Nanobody swaps against a Chitinophaga DUF1801 protein

A tyrosine on one of the target's strands stood out at this site, lying where a polar patch met a greasy, methionine-lined one. The target was a DUF1801 domain-containing protein from Chitinophaga, possibly a single domain of it, and the binder was a nanobody. All structures and binding effects here were computed, not measured, and may be mistaken.

Target sequence: MPGNINTPQAYIAQLEPARQVPFLRIWHILQQYIPKGFQEQLSYGMPGFVVPHTLYPAGYHADPKLPLPFASLAAQKNYISLYYMGFMDETVLEWFAQQWEQMTGKQPDIGKCCLRFKKTTPVPDALLAQLAAKLTPEQWIGVYEKGLGR

Starting nanobody: QVQLVESGGGSVQAGGSLRLSCAASGTTLSDHNLGWFRQAPGKEREGVAALITNDDTAYYADSVKGRFTVSLDNAKNTVYLQMNSLKPEDTALYYCAASTWPLVTVDYEKEYNYWGQGTQVTVSA

Co-folded model of the target and the binder:
Amino acid sequence: MPGNINTPQAYIAQLEPARQVPFLRIWHILQQYIPKGFQEQLSYGMPGFVVPHTLYPAGYHADPKLPLPFASLAAQKNYISLYYMGFMDETVLEWFAQQWEQMTGKQPDIGKCCLRFKKTTPVPDALLAQLAAKLTPEQWIGVYEKGLGR
Amino acid sequence: QVQLVESGGGSVQAGGSLRLSCAASGTTLSDHNLGWFRQAPGKEREGVAALITNDDTAYYADSVKGRFTVSLDNAKNTVYLQMNSLKPEDTALYYCAASTWPLVTVDYEKEYNYWGQGTQVTVSA
């Protein structure tokens, strides 16, 4: 299939070069600090991290044949979206928002687990590194199952 | 209480157009990811379109790509499905759906929490 994107690297390679720079800055932080046990792959058609079935045999509730999603990074028309499912834990969200405000003087643009980075958004690399490391696969599974009412 | 109500269905000849509407009450549609599904007689329900409202990104089933367009009117709290170049194969009961999950695809109806009752679209040869 022409133009078939099946890896994070292929996704990034199709972005215009100027868009690759800010994307890779965030992506490399995620790659470096995401805890051991998460698996890098496309998730929702985006570069992302999942919990492999070896750690969570139940898989994704919508399709158990898919591994449980955790985080995804997308280049949108006017911004970069980080879907960080750990924000389903209200403690994680409140901690992140407070740290972001202390570092930037502004509230982060977060809705439905999506943190948006616009062109003018300062990227606090150290805070993103802390976010990336915040939850282990086991902790994320716990948050996920609680959200499903399990 | 969240309610989704579809309208705009009807009968049309092949090649024609229809615009389906789905008005919501009890919630703000831009707080959800949105989908359109359809069920033809004797077939399983299938996804037609999905809208990721945070990103304003739309996904379509291959069978409708290029012909159908999903959009959201925030002021009217209404999601639309514009259906052009209709074929008899598009005859189905069409449902709108909304999801509380942060991301959705066009493929998985189990990602969606709220469903309308459906509106019938009939396309004559």

Numbering runs sequentially along each chain, without an antibody scheme. That tyrosine, the target's Tyr83, met both Asp55 of the binder's CDR2 and Leu103 of its CDR3. Each mutant was made from the template, meaning the best design so far, and compared with it.

The first mutant, N33A+L103F+Y108V, scored far below the template. In the binder, Asn33 of CDR1 had grazed the target's Lys112, Leu103 had rested against Tyr44, Met46, Tyr83 and Met85, and Tyr108 of CDR3 had lain on Asp63 and Leu66. No reliable complex emerged, so the loss could not be traced to one swap.

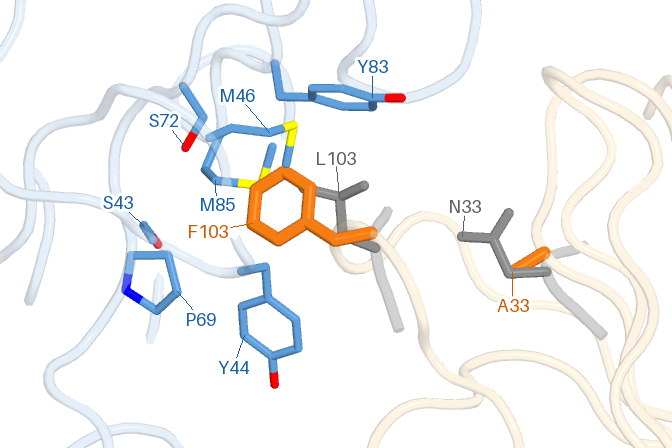
L103F and N33A near the target's Tyr44, Met46, Tyr83 and Met85, with old side chains gray, new ones orange and target residues blue. Here and below, any dashes link polar atoms that lie close in one sampled model; the text counts only contacts that most of the models share.

D55S underperformed in silico. Asp55 had hydrogen-bonded to the target's Gln76, Tyr79, Ser81 and Tyr83. Serine kept a bond to Tyr83 and a backbone bond to Tyr79, but lost those to Gln76 and Ser81. A short hydroxyl side chain probably could not serve this cluster of donors as a carboxylate did.

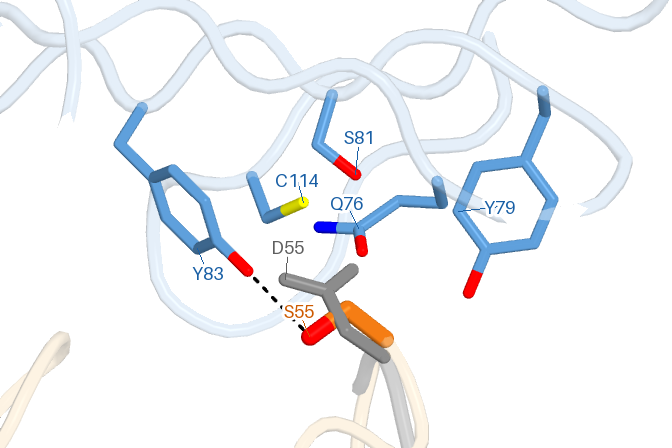
D55S among the target's Gln76, Tyr79, Ser81 and Tyr83.

Next door, N54L also scored below the template. Asn54 had hydrogen-bonded to the target's Arg116 and the backbone of Gly111, and through its own backbone to Tyr79. Leucine leaned on Gly111, Cys114 and Arg116 with only a backbone bond to Arg116, while the binder's Asp55 stopped packing on Tyr83. Nonpolar contact seemed a poor exchange for the amide's bonds.

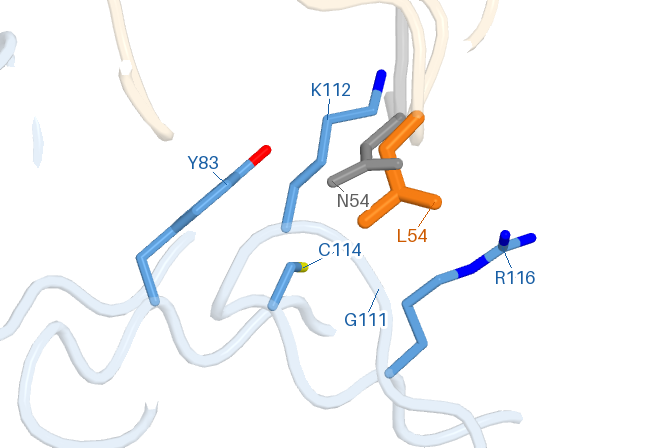
N54L beside the target's Gly111, Cys114 and Arg116.

D31W+L103Y underperformed by a wide margin in silico. Asp31 in CDR1 had only brushed the target's Lys112, whereas Leu103 had occupied the tyrosine and methionine patch. Both replacements were bulky aromatics, but without a trustworthy model neither could be singled out.

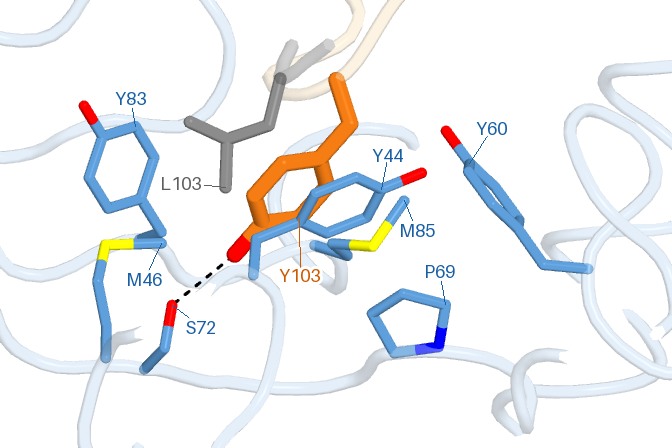
L103Y with the target's Tyr44, Met46, Tyr83 and Met85.

With K110R, the mutant scored level with the template. Arginine at this CDR3 position kept lysine's charge and its contact with the target's Ala62, and added a hydrogen bond to the backbone of His61. The extra bond brought no evident gain, and the swap was not kept.

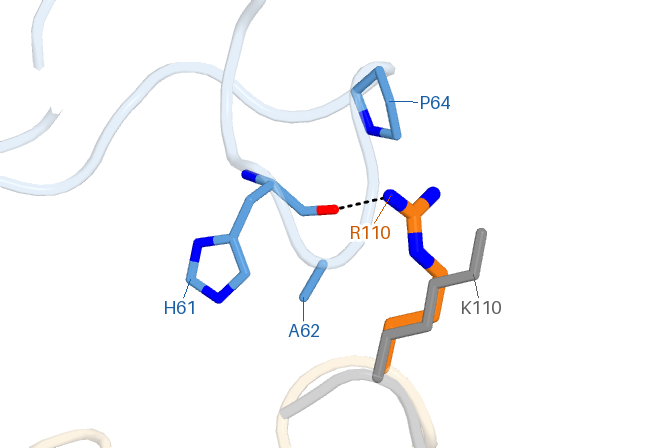
K110R next to the target's His61 and Ala62.

L103W+Y108L roughly tied with the template. Tryptophan held on to the target's Tyr44, Met46 and Tyr83 but missed Met85, and Leu108 sat on Ala62 and Asp63 instead of Asp63 and Leu66. Elsewhere the binder's Pro102 reached Lys112, Asp55 lost its packing on Tyr83, and Thr57 lost its bond to Gln76. The tie could have reflected either harmless swaps or opposing effects.

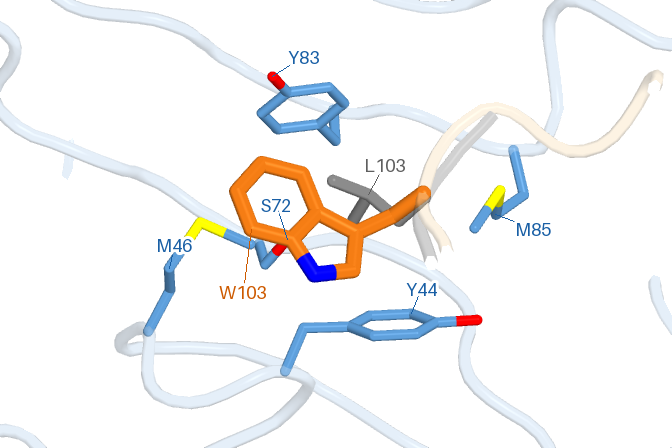
L103W against the target's Tyr44, Met46, Tyr83 and Met85.

The combination D31N+T53I+L103F scored below the template. Asn31 stayed as marginal as the aspartate had been. In CDR2, isoleucine had no hydroxyl to continue Thr53's bond to the target's Lys112, and Phe103 gave up Met85. Either loss might have mattered, and new bonds from the binder's Asn54 to the Lys112 backbone and from Glu111 to Tyr44 did not rescue the design.

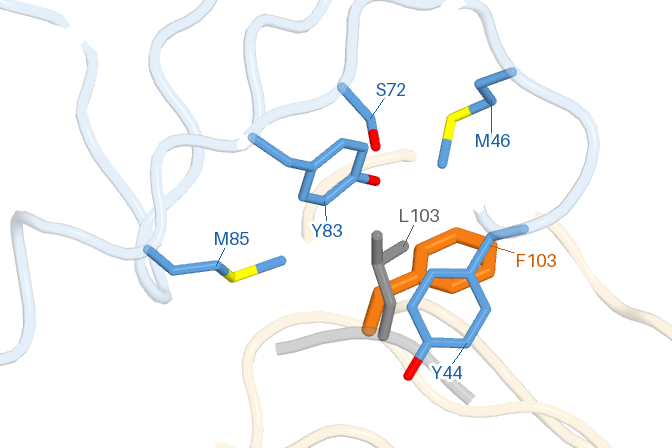
L103F facing the target's Tyr44, Met46, Tyr83 and Met85.

S30M+L103V likewise underperformed in silico. Ser30 in CDR1 had made a backbone hydrogen bond to the target's Lys112, which methionine hardly reached. Val103 retained Tyr44, Tyr83 and Met85 but lost Met46, plausibly because it was shorter than leucine. The costs of these swaps could not be separated.

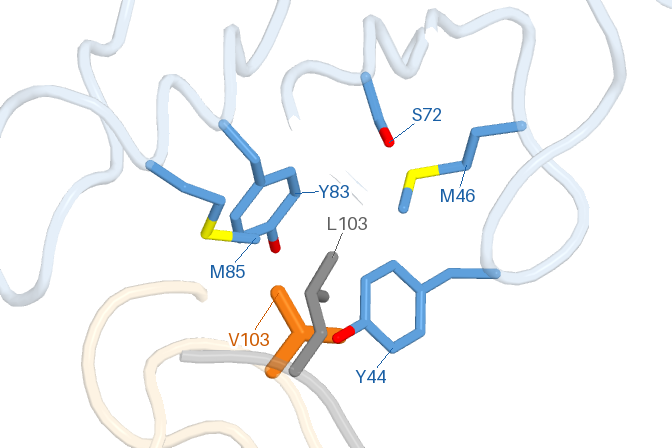
L103V amid the target's Tyr44, Met46, Tyr83 and Met85.

H32F+D55E+T57S scored about even with the template, which stayed in place. Position 32 in CDR1 only skimmed the target's Lys112 with either ring. Glu55 preserved the bonds to Gln76, Ser81 and Tyr83, though not to Tyr79, and Ser57 let go of Gln76. Set beside D55S, this suggested that the carboxylate mattered more than its exact reach.

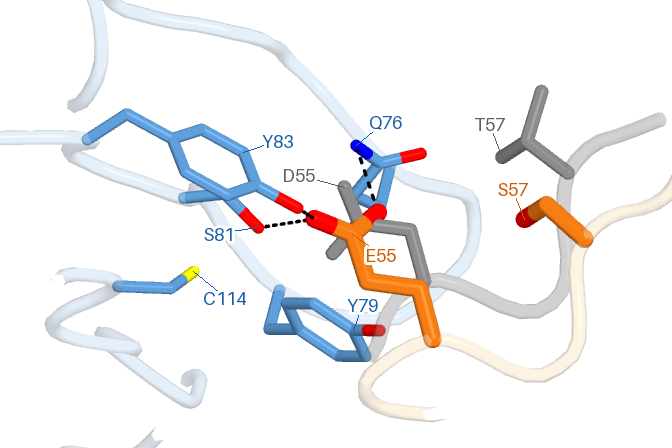
D55E and T57S near the target's Gln76, Tyr79, Ser81 and Tyr83.

I52F+L103I came in below the template. Phe52 in CDR2 settled on the target's Tyr83, which isoleucine had scarcely touched, while Ile103, like valine, lost Met46. The binder's Asp55 also lost its Tyr79 bond and Tyr83 packing, and Trp101 its bond to Tyr44. The new ring may have crowded CDR2, or early branching at 103 may have fitted badly.

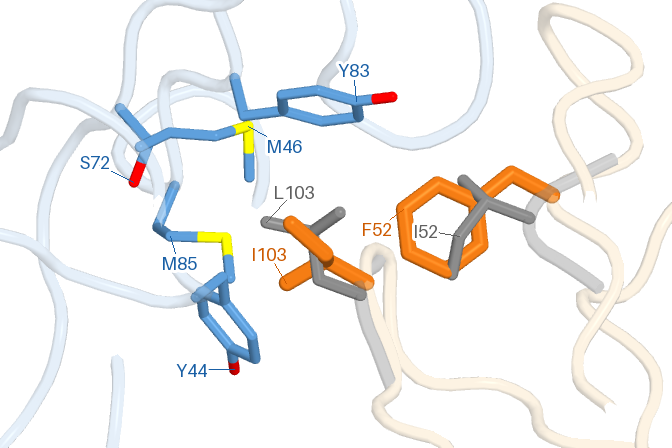
L103I and I52F around the target's Tyr44, Met46, Tyr83 and Met85.

The single swap T105V scored far below the template. Thr105 in CDR3 had packed on the target's Tyr44, and valine merely replaced its hydroxyl with a methyl, yet no dependable binding arrangement was found. The contacts did not explain so large a drop, though the position may have needed some polarity.

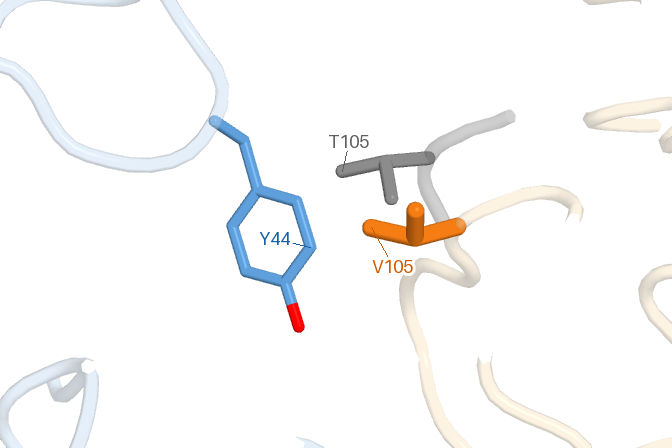
T105V beside the target's Tyr44.

T57H+W101M heavily underperformed in silico. Thr57 had bonded to the target's Gln76, and Trp101 in CDR3 had bonded to Tyr44 while spreading over Tyr60, His61, Met88 and Tyr144. The mutant could not be placed with confidence, leaving it open which swap did the damage.

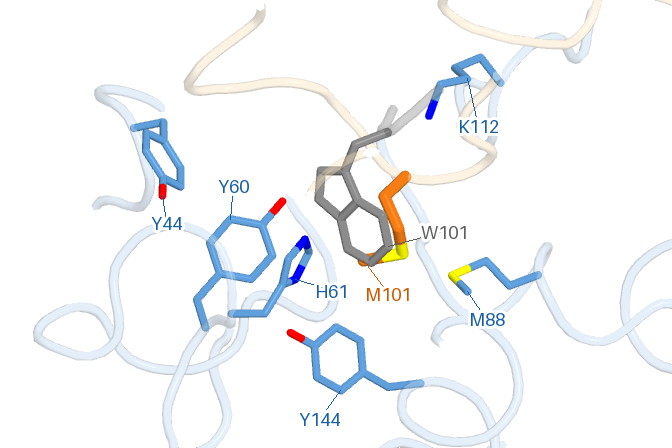
W101M among the target's Tyr44, Tyr60, His61, Met88 and Tyr144.

H32Y+T105R outperformed the template in silico and replaced it. Tyr32 remained at the fringe of the target's Lys112, and Arg105 packed on Tyr44 as threonine had. The binder's Pro102 gained Met88, but Asp55's packing on Tyr83, Thr57's bond to Gln76 and Leu103's contact with Met85 all lapsed. These changes did not clearly account for the gain. Arginine fitted the idea of a polar residue at 105, but neither swap was tested alone.

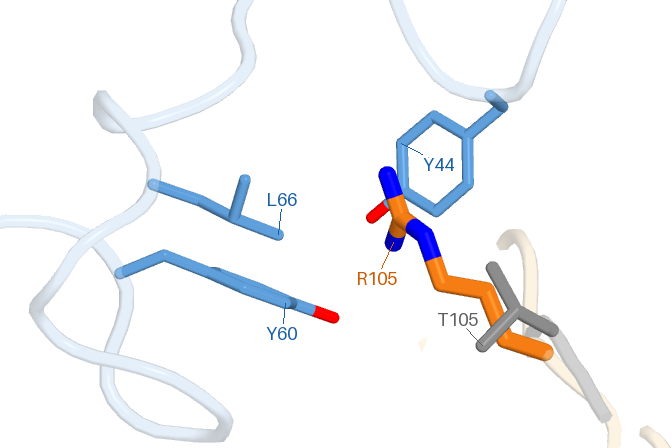
T105R with the target's Tyr44, Tyr60 and Leu66.

W101L+D107G+K110R scored above that template and was carried forward. Trp101 had by then bonded to the target's Tyr44 and Tyr60 and packed broadly, as far as Met88, Trp140 and Tyr144, whereas leucine touched only His61. Position 107 in CDR3 had no lasting target contact before or after, and Arg110 stayed on Ala62 with a backbone bond to His61. The smaller footprint did not explain the improvement. Glycine may have eased the loop's shape, but the clearer lesson was that the tryptophan was dispensable in this combination.

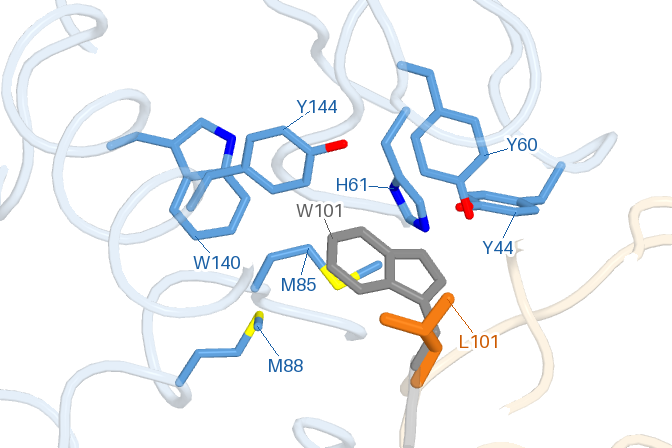
W101L near the target's Tyr44, Tyr60, His61, Met88 and Trp140.

Made on its own, Y108L outperformed the template in silico and became the next one. Tyr108 had covered the target's Ala62, Asp63 and Leu66 and hydrogen-bonded to Asp63, while leucine kept just the packing on Ala62 and Asp63. Meanwhile the binder's Asp55 regained Tyr83 packing, Pro102 met Met88, and Arg110 bonded to the His61 backbone. A smaller side chain perhaps let the whole nanobody sit more snugly.

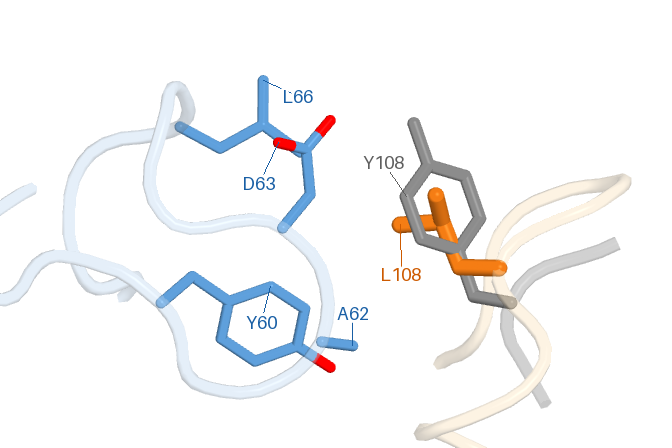
Y108L against the target's Ala62, Asp63 and Leu66.

T57F+L103T scored far below the template. Position 57 only grazed the target's Gln76 with either side chain. Thr103 kept Tyr44 and Tyr83 but lost both Met46 and Met85. A small polar residue in this greasy patch was the likelier cause, although the phenylalanine could not be cleared.

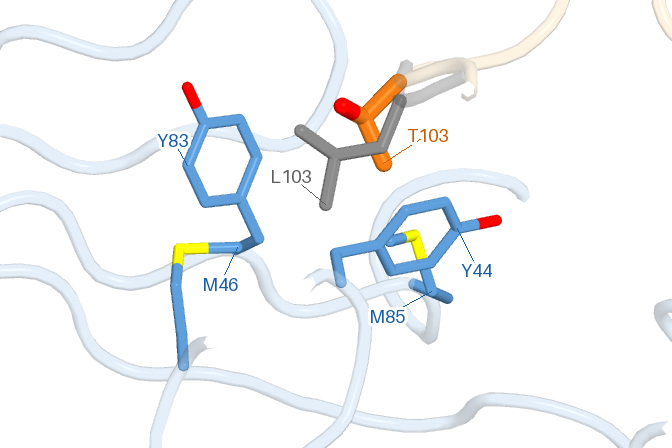
L103T with the target's Tyr44, Met46, Tyr83 and Met85.

L103W by itself underperformed sharply in silico. Tryptophan again missed the target's Met85, and the binder's Asp55 lost its bonds to Tyr79 and Ser81 along with its Tyr83 packing. Fresh contacts from Asn54 and Pro102 to Lys112, and from Glu111 to Tyr44, did not compensate. The large ring probably shifted CDR2 out of position. In the earlier tie, Y108L may have masked this cost, or the older template may have accommodated the ring better.

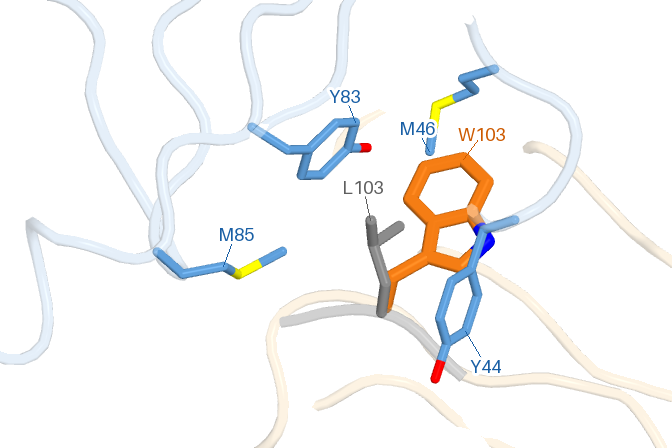
L103W within reach of the target's Tyr44, Met46, Tyr83 and Met85.

The best design was therefore the template carrying H32Y+W101L+T105R+D107G+Y108L+K110R. It scored far above the starting nanobody, with a confidently predicted interface.

Final nanobody: QVQLVESGGGSVQAGGSLRLSCAASGTTLSDYNLGWFRQAPGKEREGVAALITNDDTAYYADSVKGRFTVSLDNAKNTVYLQMNSLKPEDTALYYCAASTLPLVRVGLEREYNYWGQGTQVTVSA

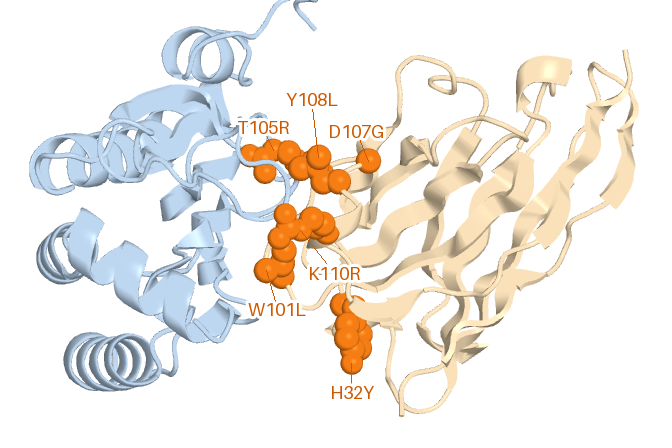
The whole final complex, with the target pale blue, the binder pale orange and side chains that differ from the start as orange spheres.

Overall, the predictions favored a carboxylate at binder position 55, facing the target's Gln76, Tyr79, Ser81 and Tyr83, with aspartate retained and glutamate apparently tolerated. They favored asparagine over leucine at 54, beside Gly111 and Arg116. Ser30 and Thr53 supplied bonds to Lys112, though their separate value was never tested. At 103 they favored leucine, the only residue seen to span Tyr44, Met46, Tyr83 and Met85 together, with the neighboring Pro102 covering Met85, Met88 and Cys113.

Along the target's loop from Tyr60 to Leu66, the models preferred leucine to tyrosine at binder position 108 and accepted leucine at 101. Arg105 bonded to Tyr44, Glu111 to Tyr60 and Arg110 to the His61 backbone, although Arg110 lay close to the like charge of the target's Arg150. The predictions argued against removing hydrogen-bonding groups at 54 and 55, against valine at 105, and against aromatic, beta-branched or polar residues at 103, though most of those at 103 were tested only alongside other swaps.